The starting design is a 114-residue nanobody modelled against a bacterial DUF2750 domain-containing protein.

Target sequence: MNPKQIEAVLKLSGHDRYRHFLKVVADKESAWGLYEDGWALAADDDGNPVFPLWPAKEYAALCAVGEWAGYEPSDIDVDELLEELLPSLMERGTRIGIFPSPSEKGVSPELDRFEQELRDELSQYE

Starting nanobody: QVQLVESGGGLVQVGGSLRLSCVVSGSDFSTYSVGWYRQAPGKRREMVADIDRRGAPMYAGSVKGRFTISRDNAKKTSYLQMNNVKPEDTGVYYCRLAFGNDYWGQGTQVTVSS

The two are predicted to dock like this:
């Protein structure tokens, strides 16, 4: 991706970044997290754990700063996301954080709603 | 009855190491994820690390590269290895089991001194 495109996408609202995430992940069939001997977690304002996800490697890499310095982007294919990661987060009581940026927190829908919206987006490619 | 007992807390010097244990009874431990949380006086409880039933760990950024979570299903025990501790690591450490229900231990105090 070119730097101007990345800059434009990062200026989108949280809602528009969330919709962008759904479209890109359904198209590419991969999402991205940050990994170094374990997955990186954020926290919400109440201290609840939040698993961050990005639609592309480049966006995840931009967030690998501060306490997350040294993490590497690691891909999660959409089947792994739906069949393994989301059930695991549900079991842990961990929220999902969609498309955080260096300056903004990600959008945190309920896991059931997120799963349904992603499956709906995927069905457009049948 | 599900019970969780933390141990291994105490006084540790800055830069030192400490290993916490969480022993679980009254459950099929192997089917649960295990989390470690901490709470300093006047602050909210925060997650430190979590490990699912398959052994996949997750960490808060504040402990990256310093803490390691593990589990031993045969002993129904989770461990939190704390290395290179800092004053900000001071607090009561709790283990948590989650699978439909939330189960918490009573906590173990960790105090980091200079």

Residues are numbered sequentially along each chain, without an antibody numbering scheme. However plausible, the structures and binding effects described here are computed, not measured.

The nanobody sits across a target helix and a target loop. At the helix, binder D50 and D52 form salt bridges with target R92, while binder R53 pairs with target E91. At the loop, binder P57 and Y59 hydrogen-bond, backbone to backbone, with the stretch from target W39 to L41. Binder M58 touches both regions, and framework residues R44, M47 and K64 add further contacts. Each design below is made from, and compared with, the parent sequence, meaning the best one so far. All replacements are in the binder.

## Design 1: F99->Y

Given F99->Y, binding is expected to be about the same. This CDR3 residue lies against target E91 with or without the added hydroxyl. A few contacts shift elsewhere with no clear net effect, and the parent sequence keeps F99.

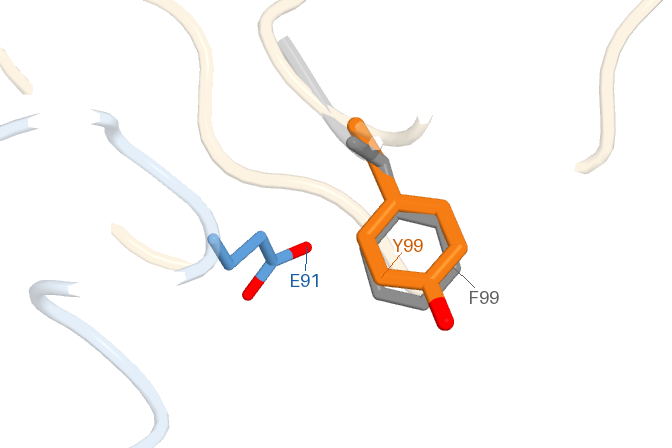
F99->Y beside target E91, with the old side chain gray, the new one orange and target residues blue. These views use one predicted model apiece and draw its polar contacts as dashes; the text goes by what most predictions agree on, which may be fewer bonds.

## Design 2: T31->K + R53->Y

When it comes to T31->K + R53->Y, predicted binding gets worse. In the parent sequence, T31 of CDR1 only grazes target E91, whereas R53 of CDR2 forms a salt bridge with it. The variant cannot be placed reliably on the target. Losing the charge pair is a plausible cause, but the two replacements cannot be judged separately.

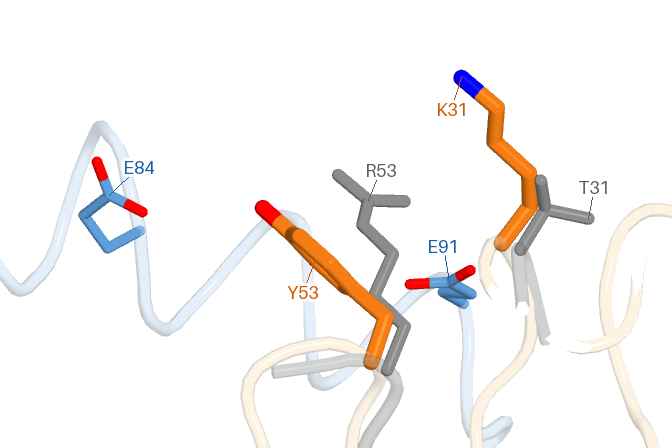
T31->K + R53->Y, with target E84 and E91.

## Design 3: A98->S

For A98->S, the result is a predicted gain in binding over the parent sequence. The CDR3 alanine scarcely reaches target E91 and R92. Serine hydrogen-bonds to the backbone of E91 and rests against R92, suggesting that a small polar group suits this part of the helix. S98 is carried forward.

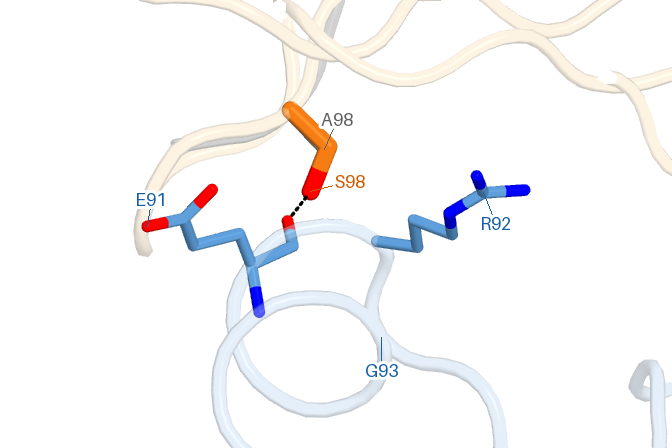
A98->S, with target E91, R92 and G93.

## Design 4: F99->L

F99->L leaves the nanobody about an equally good binder in the model. Leucine lies against target E91 as phenylalanine does, so an aromatic ring appears unnecessary for this contact. F99 stays.

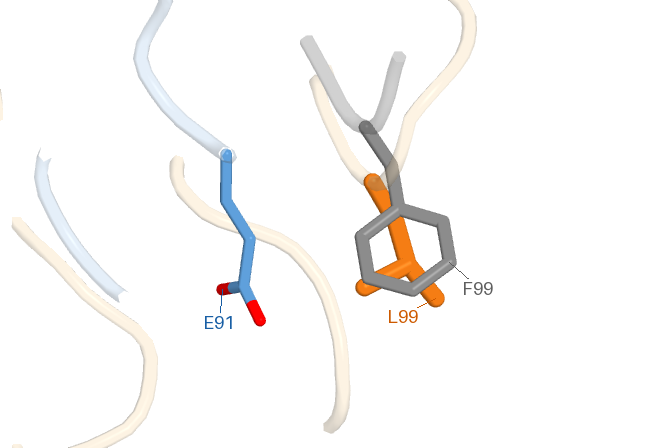
F99->L beside target E91.

## Design 5: D52->I

Against the parent sequence, D52->I is predicted to bind far more weakly. The CDR2 aspartate makes a hydrogen bond to target S88 and a salt bridge with target R92. Isoleucine, branched and nonpolar, can supply neither, which may be why no dependable complex emerges.

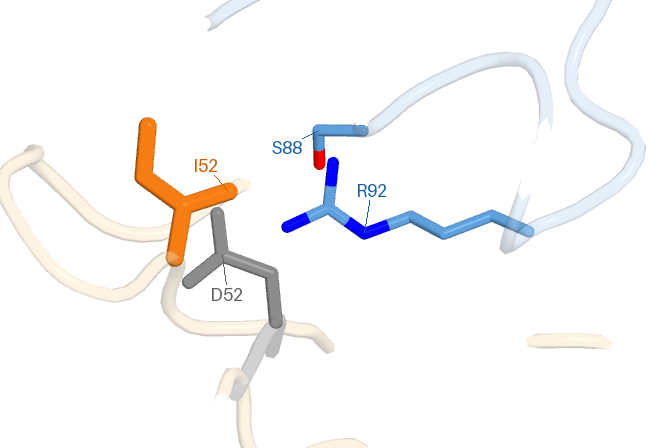
D52->I, with target S88 and R92.

## Design 6: D50->Y

With D50->Y, the expected binding is greatly diminished. Binder D50, also in CDR2, lies against target R92 and pairs with its charge. The variant has no convincing placement, probably because tyrosine removes that charge, crowds the arginine, or both.

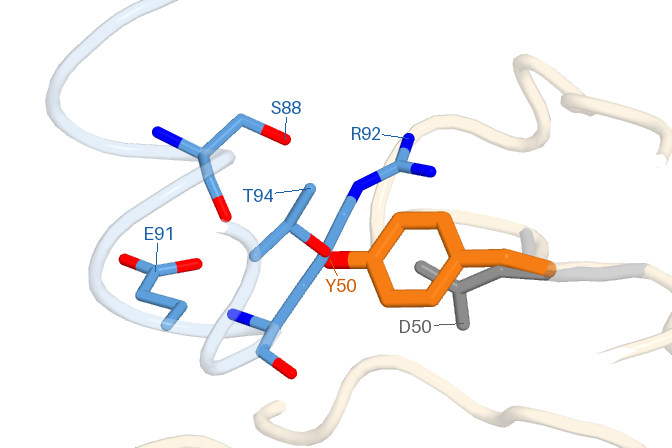
D50->Y laid onto the earlier design's pose, with target S88, E91, R92 and T94.

## Design 7: S98->Y

In the case of S98->Y, modelled binding worsens. Tyrosine makes contact with target E91 and R92 but gives up the serine's hydrogen bond to the E91 backbone. Neighbouring binder F99 also loses its contact with E91, as though the larger ring displaces it. The parent sequence keeps serine.

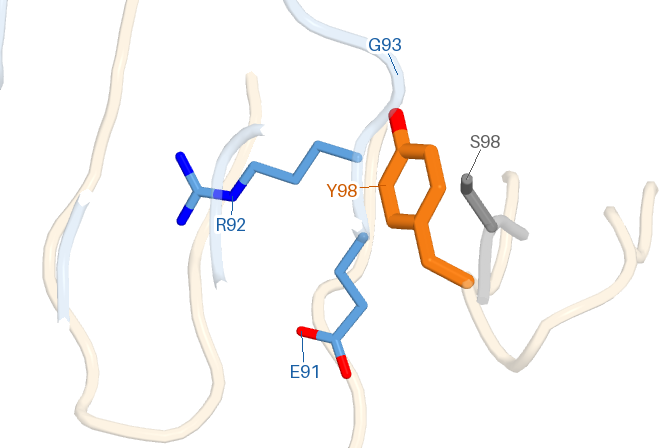
S98->Y, with target E91, R92 and G93.

## Design 8: S33->N

Examining S33->N gives a predicted gain over the parent sequence. The CDR1 serine rests against target R92; asparagine keeps this contact and adds a hydrogen bond to target E91, presumably through the longer reach of its amide. The gain comes although binder A56 and S98 lose their hydrogen bonds to the helix and binder M58 loses touch with target L89. N33 is carried forward alongside S98.

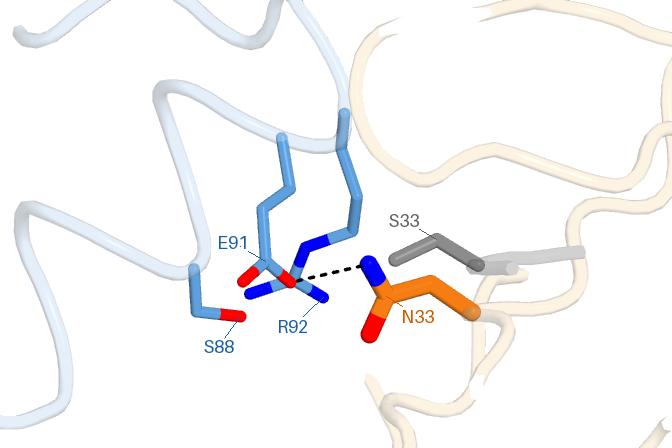
S33->N, with target S88, E91 and R92.

## Design 9: N33->Y + D52->V

N33->Y + D52->V makes the nanobody a far weaker predicted binder, with no well-defined position on the target. The amide that bonds to target E91 is gone, as is an aspartate that by now only brushes target S88 and R92. Either replacement could be responsible, since both put more hydrophobic groups against a charged surface.

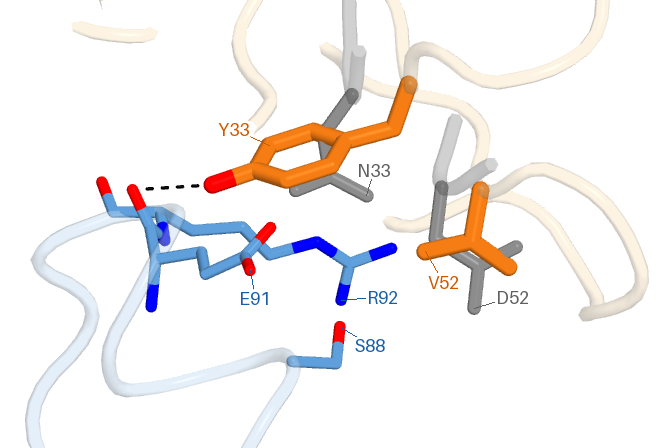
N33->Y + D52->V, with target S88, E91 and R92.

## Design 10: Y59->T

Compared with the parent sequence, Y59->T is far weaker in computed binding. Threonine preserves this CDR2 position's backbone hydrogen bonds with target W39 and L41 and adds a hydrogen bond to target Y71, while binder S98 regains its bond to target E91. What disappears is the tyrosine's packing against target G38. Glycine leaves a flat patch of backbone exposed, and covering it with a ring seems to be worth more than the added bonds.

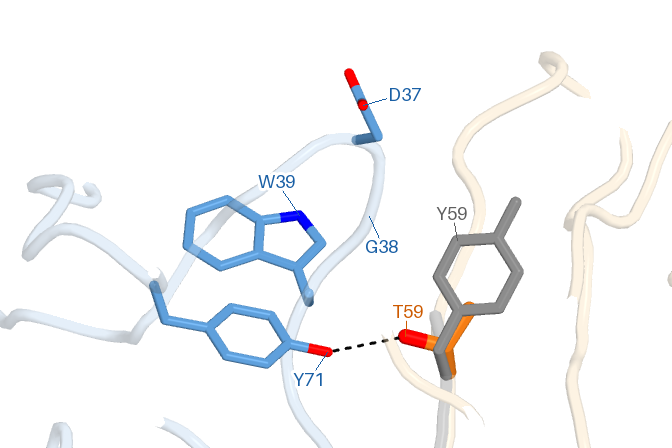
Y59->T, with target D37, G38, W39 and Y71.

## Design 11: S98->K

Given S98->K, binding is expected to fall sharply. In the current parent sequence, serine only skims target E91 and R92. Lysine lies against R92, and binder R96 loses its hydrogen bond to that residue's backbone, although binder A56 and M58 recover earlier contacts. A positive charge so near these arginines is the likely difficulty.

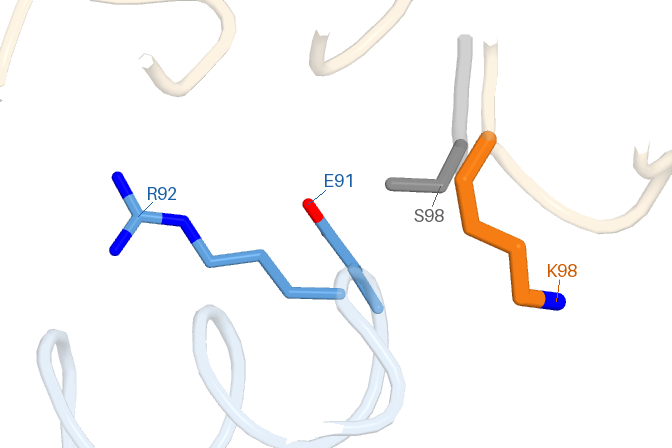
S98->K, with target E91 and R92.

## Design 12: R54->S + G100->L

When it comes to R54->S + G100->L, predicted binding gets much worse. In the parent sequence, R54 of CDR2 forms a salt bridge with target E84, and G100 of CDR3 lightly touches target E91. Neither new residue holds a steady contact. The cost may lie in the lost charge pair, in the loss of glycine's backbone freedom, or in both.

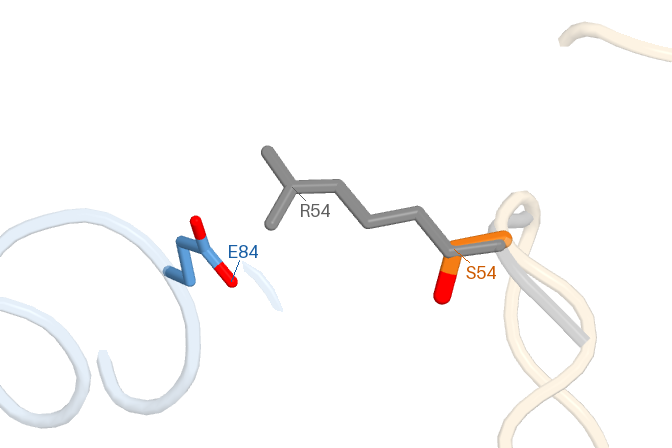
R54->S beside target E84.

## Design 13: F99->W

For F99->W, the computed result is a loss of binding relative to the parent sequence. Tryptophan rests against target E91 just as phenylalanine does, so the contacts do not explain the difference.

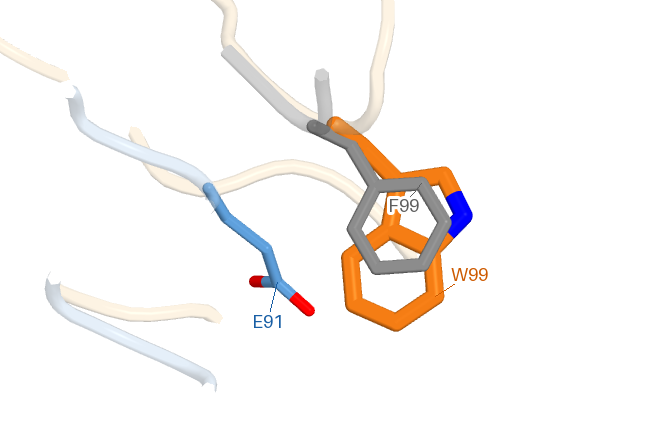
F99->W beside target E91.

## Design 14: D52->W

D52->W leaves the nanobody a much weaker binder in the model, without a reliable bound arrangement. Although the aspartate's contact with target S88 and R92 is slight at this stage, its negative charge may still complement the arginine, and tryptophan may be too large for the space.

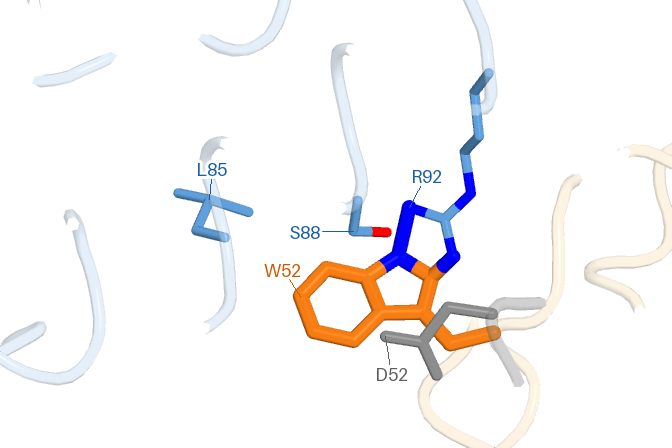
D52->W, with target L85, S88 and R92.

## Design 15: P57->L + M58->A

Set against the parent sequence, P57->L + M58->A is predicted to bind more strongly. Both positions are in CDR2. Leucine keeps the proline's backbone hydrogen bond with target W39 but not its contact with target G38. Alanine still touches target W39 and L41, giving up the methionine's reach to target F51 and R92.

Elsewhere, binder M47 settles against target L41, and binder D52 regains its hydrogen bond to target S88. Removing the proline's constraint or the methionine's bulk may let the nanobody seat better, but neither replacement is tested alone. Both are carried forward.

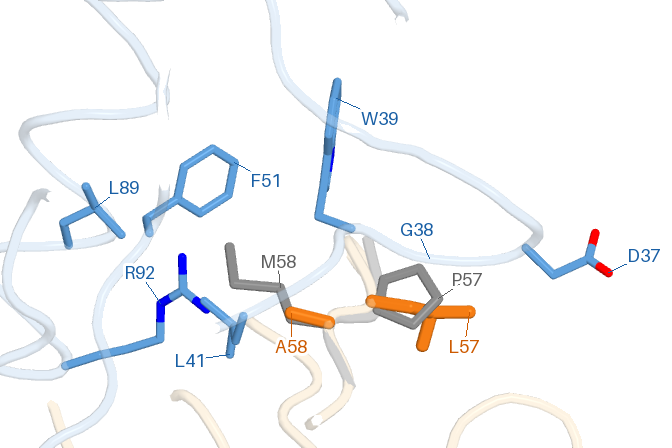
P57->L + M58->A, with target residues including G38, W39, L41, F51 and R92.

## Design 16: A58->D

With A58->D, the expected binding is severely diminished, and the variant finds no dependable position. The alanine sits against the hydrophobic target residues W39 and L41, where an aspartate would probably have to shed water with too little compensation.

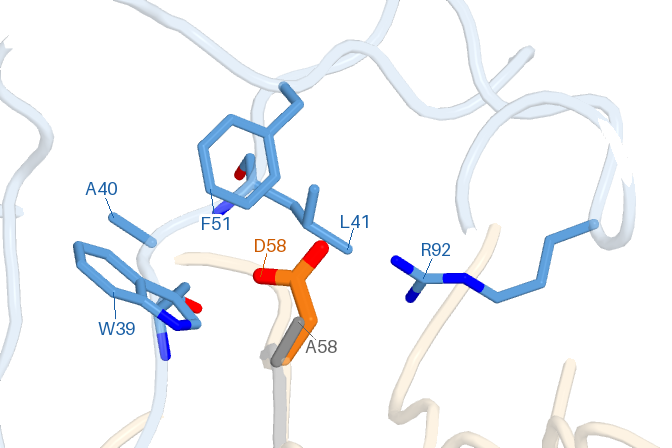
A58->D laid onto the earlier design's pose, with target W39, A40, L41, F51 and R92.

## Design 17: N33->M + R53->K

In the case of N33->M + R53->K, modelled binding becomes far worse, and the arrangement of the complex is uncertain. Both original residues engage target E91, N33 by a hydrogen bond and R53 by a salt bridge. Methionine lacks the amide donor, while lysine keeps the charge but changes its reach and geometry. Their shares of the loss are unknown.

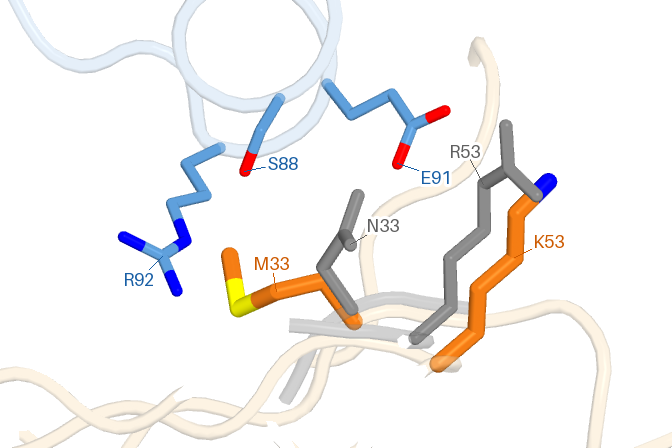
N33->M + R53->K, with target S88, E91 and R92.

## Design 18: N33->Q + Y59->I

Examining N33->Q + Y59->I gives a large predicted loss relative to the parent sequence, with no trustworthy placement. Glutamine may carry the amide too far for the bond to target E91, and isoleucine lacks the ring that covers target G38. The latter echoes Y59->T, though this pair isolates neither effect.

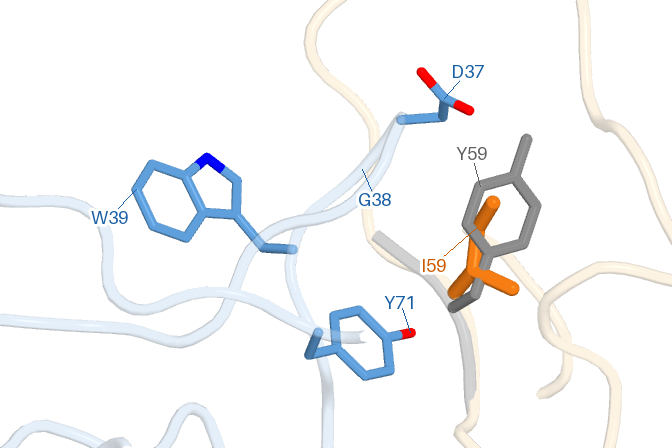
Y59->I laid onto the earlier design's pose, with target D37, G38, W39 and Y71.

## The resulting design

The best design overall is design 15, which carries S33->N + P57->L + M58->A + A98->S. It is predicted to bind far better than the starting nanobody, and its interface is modelled with confidence.

Final sequence: QVQLVESGGGLVQVGGSLRLSCVVSGSDFSTYNVGWYRQAPGKRREMVADIDRRGALAYAGSVKGRFTISRDNAKKTSYLQMNNVKPEDTGVYYCRLSFGNDYWGQGTQVTVSS

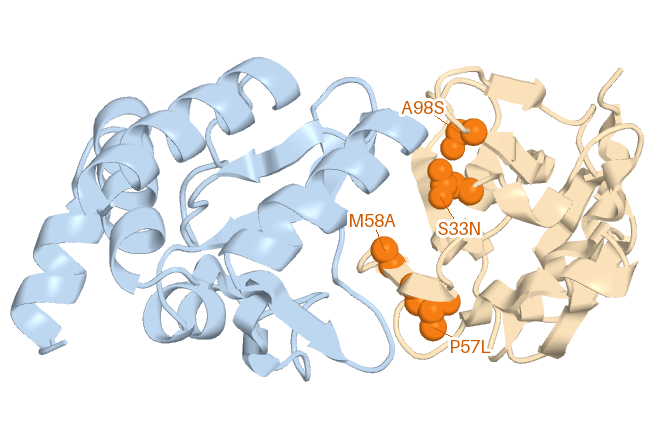
The whole final complex, with the target pale blue, the binder pale orange and side chains that differ from the start as orange spheres.

At the target helix, the predictions favor compact polar groups and complementary charges. Binder D50 and D52 face target R92, and each single replacement tried there, all larger and uncharged, is very costly. Binder N33 and R53 engage target E91, although the evidence for keeping R53, like that for R54 and G100, comes only from paired replacements. Binder position 98 does best with serine and poorly with tyrosine or, especially, lysine. Position 99 accepts phenylalanine, tyrosine or leucine, but tryptophan is disfavored.

At the target loop, the predictions favor backbone pairing from binder positions 57 and 59 to target W39 and L41, with tyrosine at 59 covering target G38. Leucine at 57 together with a small, nonpolar alanine at 58 is the best combination tried. The things to avoid are a negative charge against this hydrophobic patch, the loss of the ring at 59, and bulky or positive side chains in place of the small polar ones around target R92.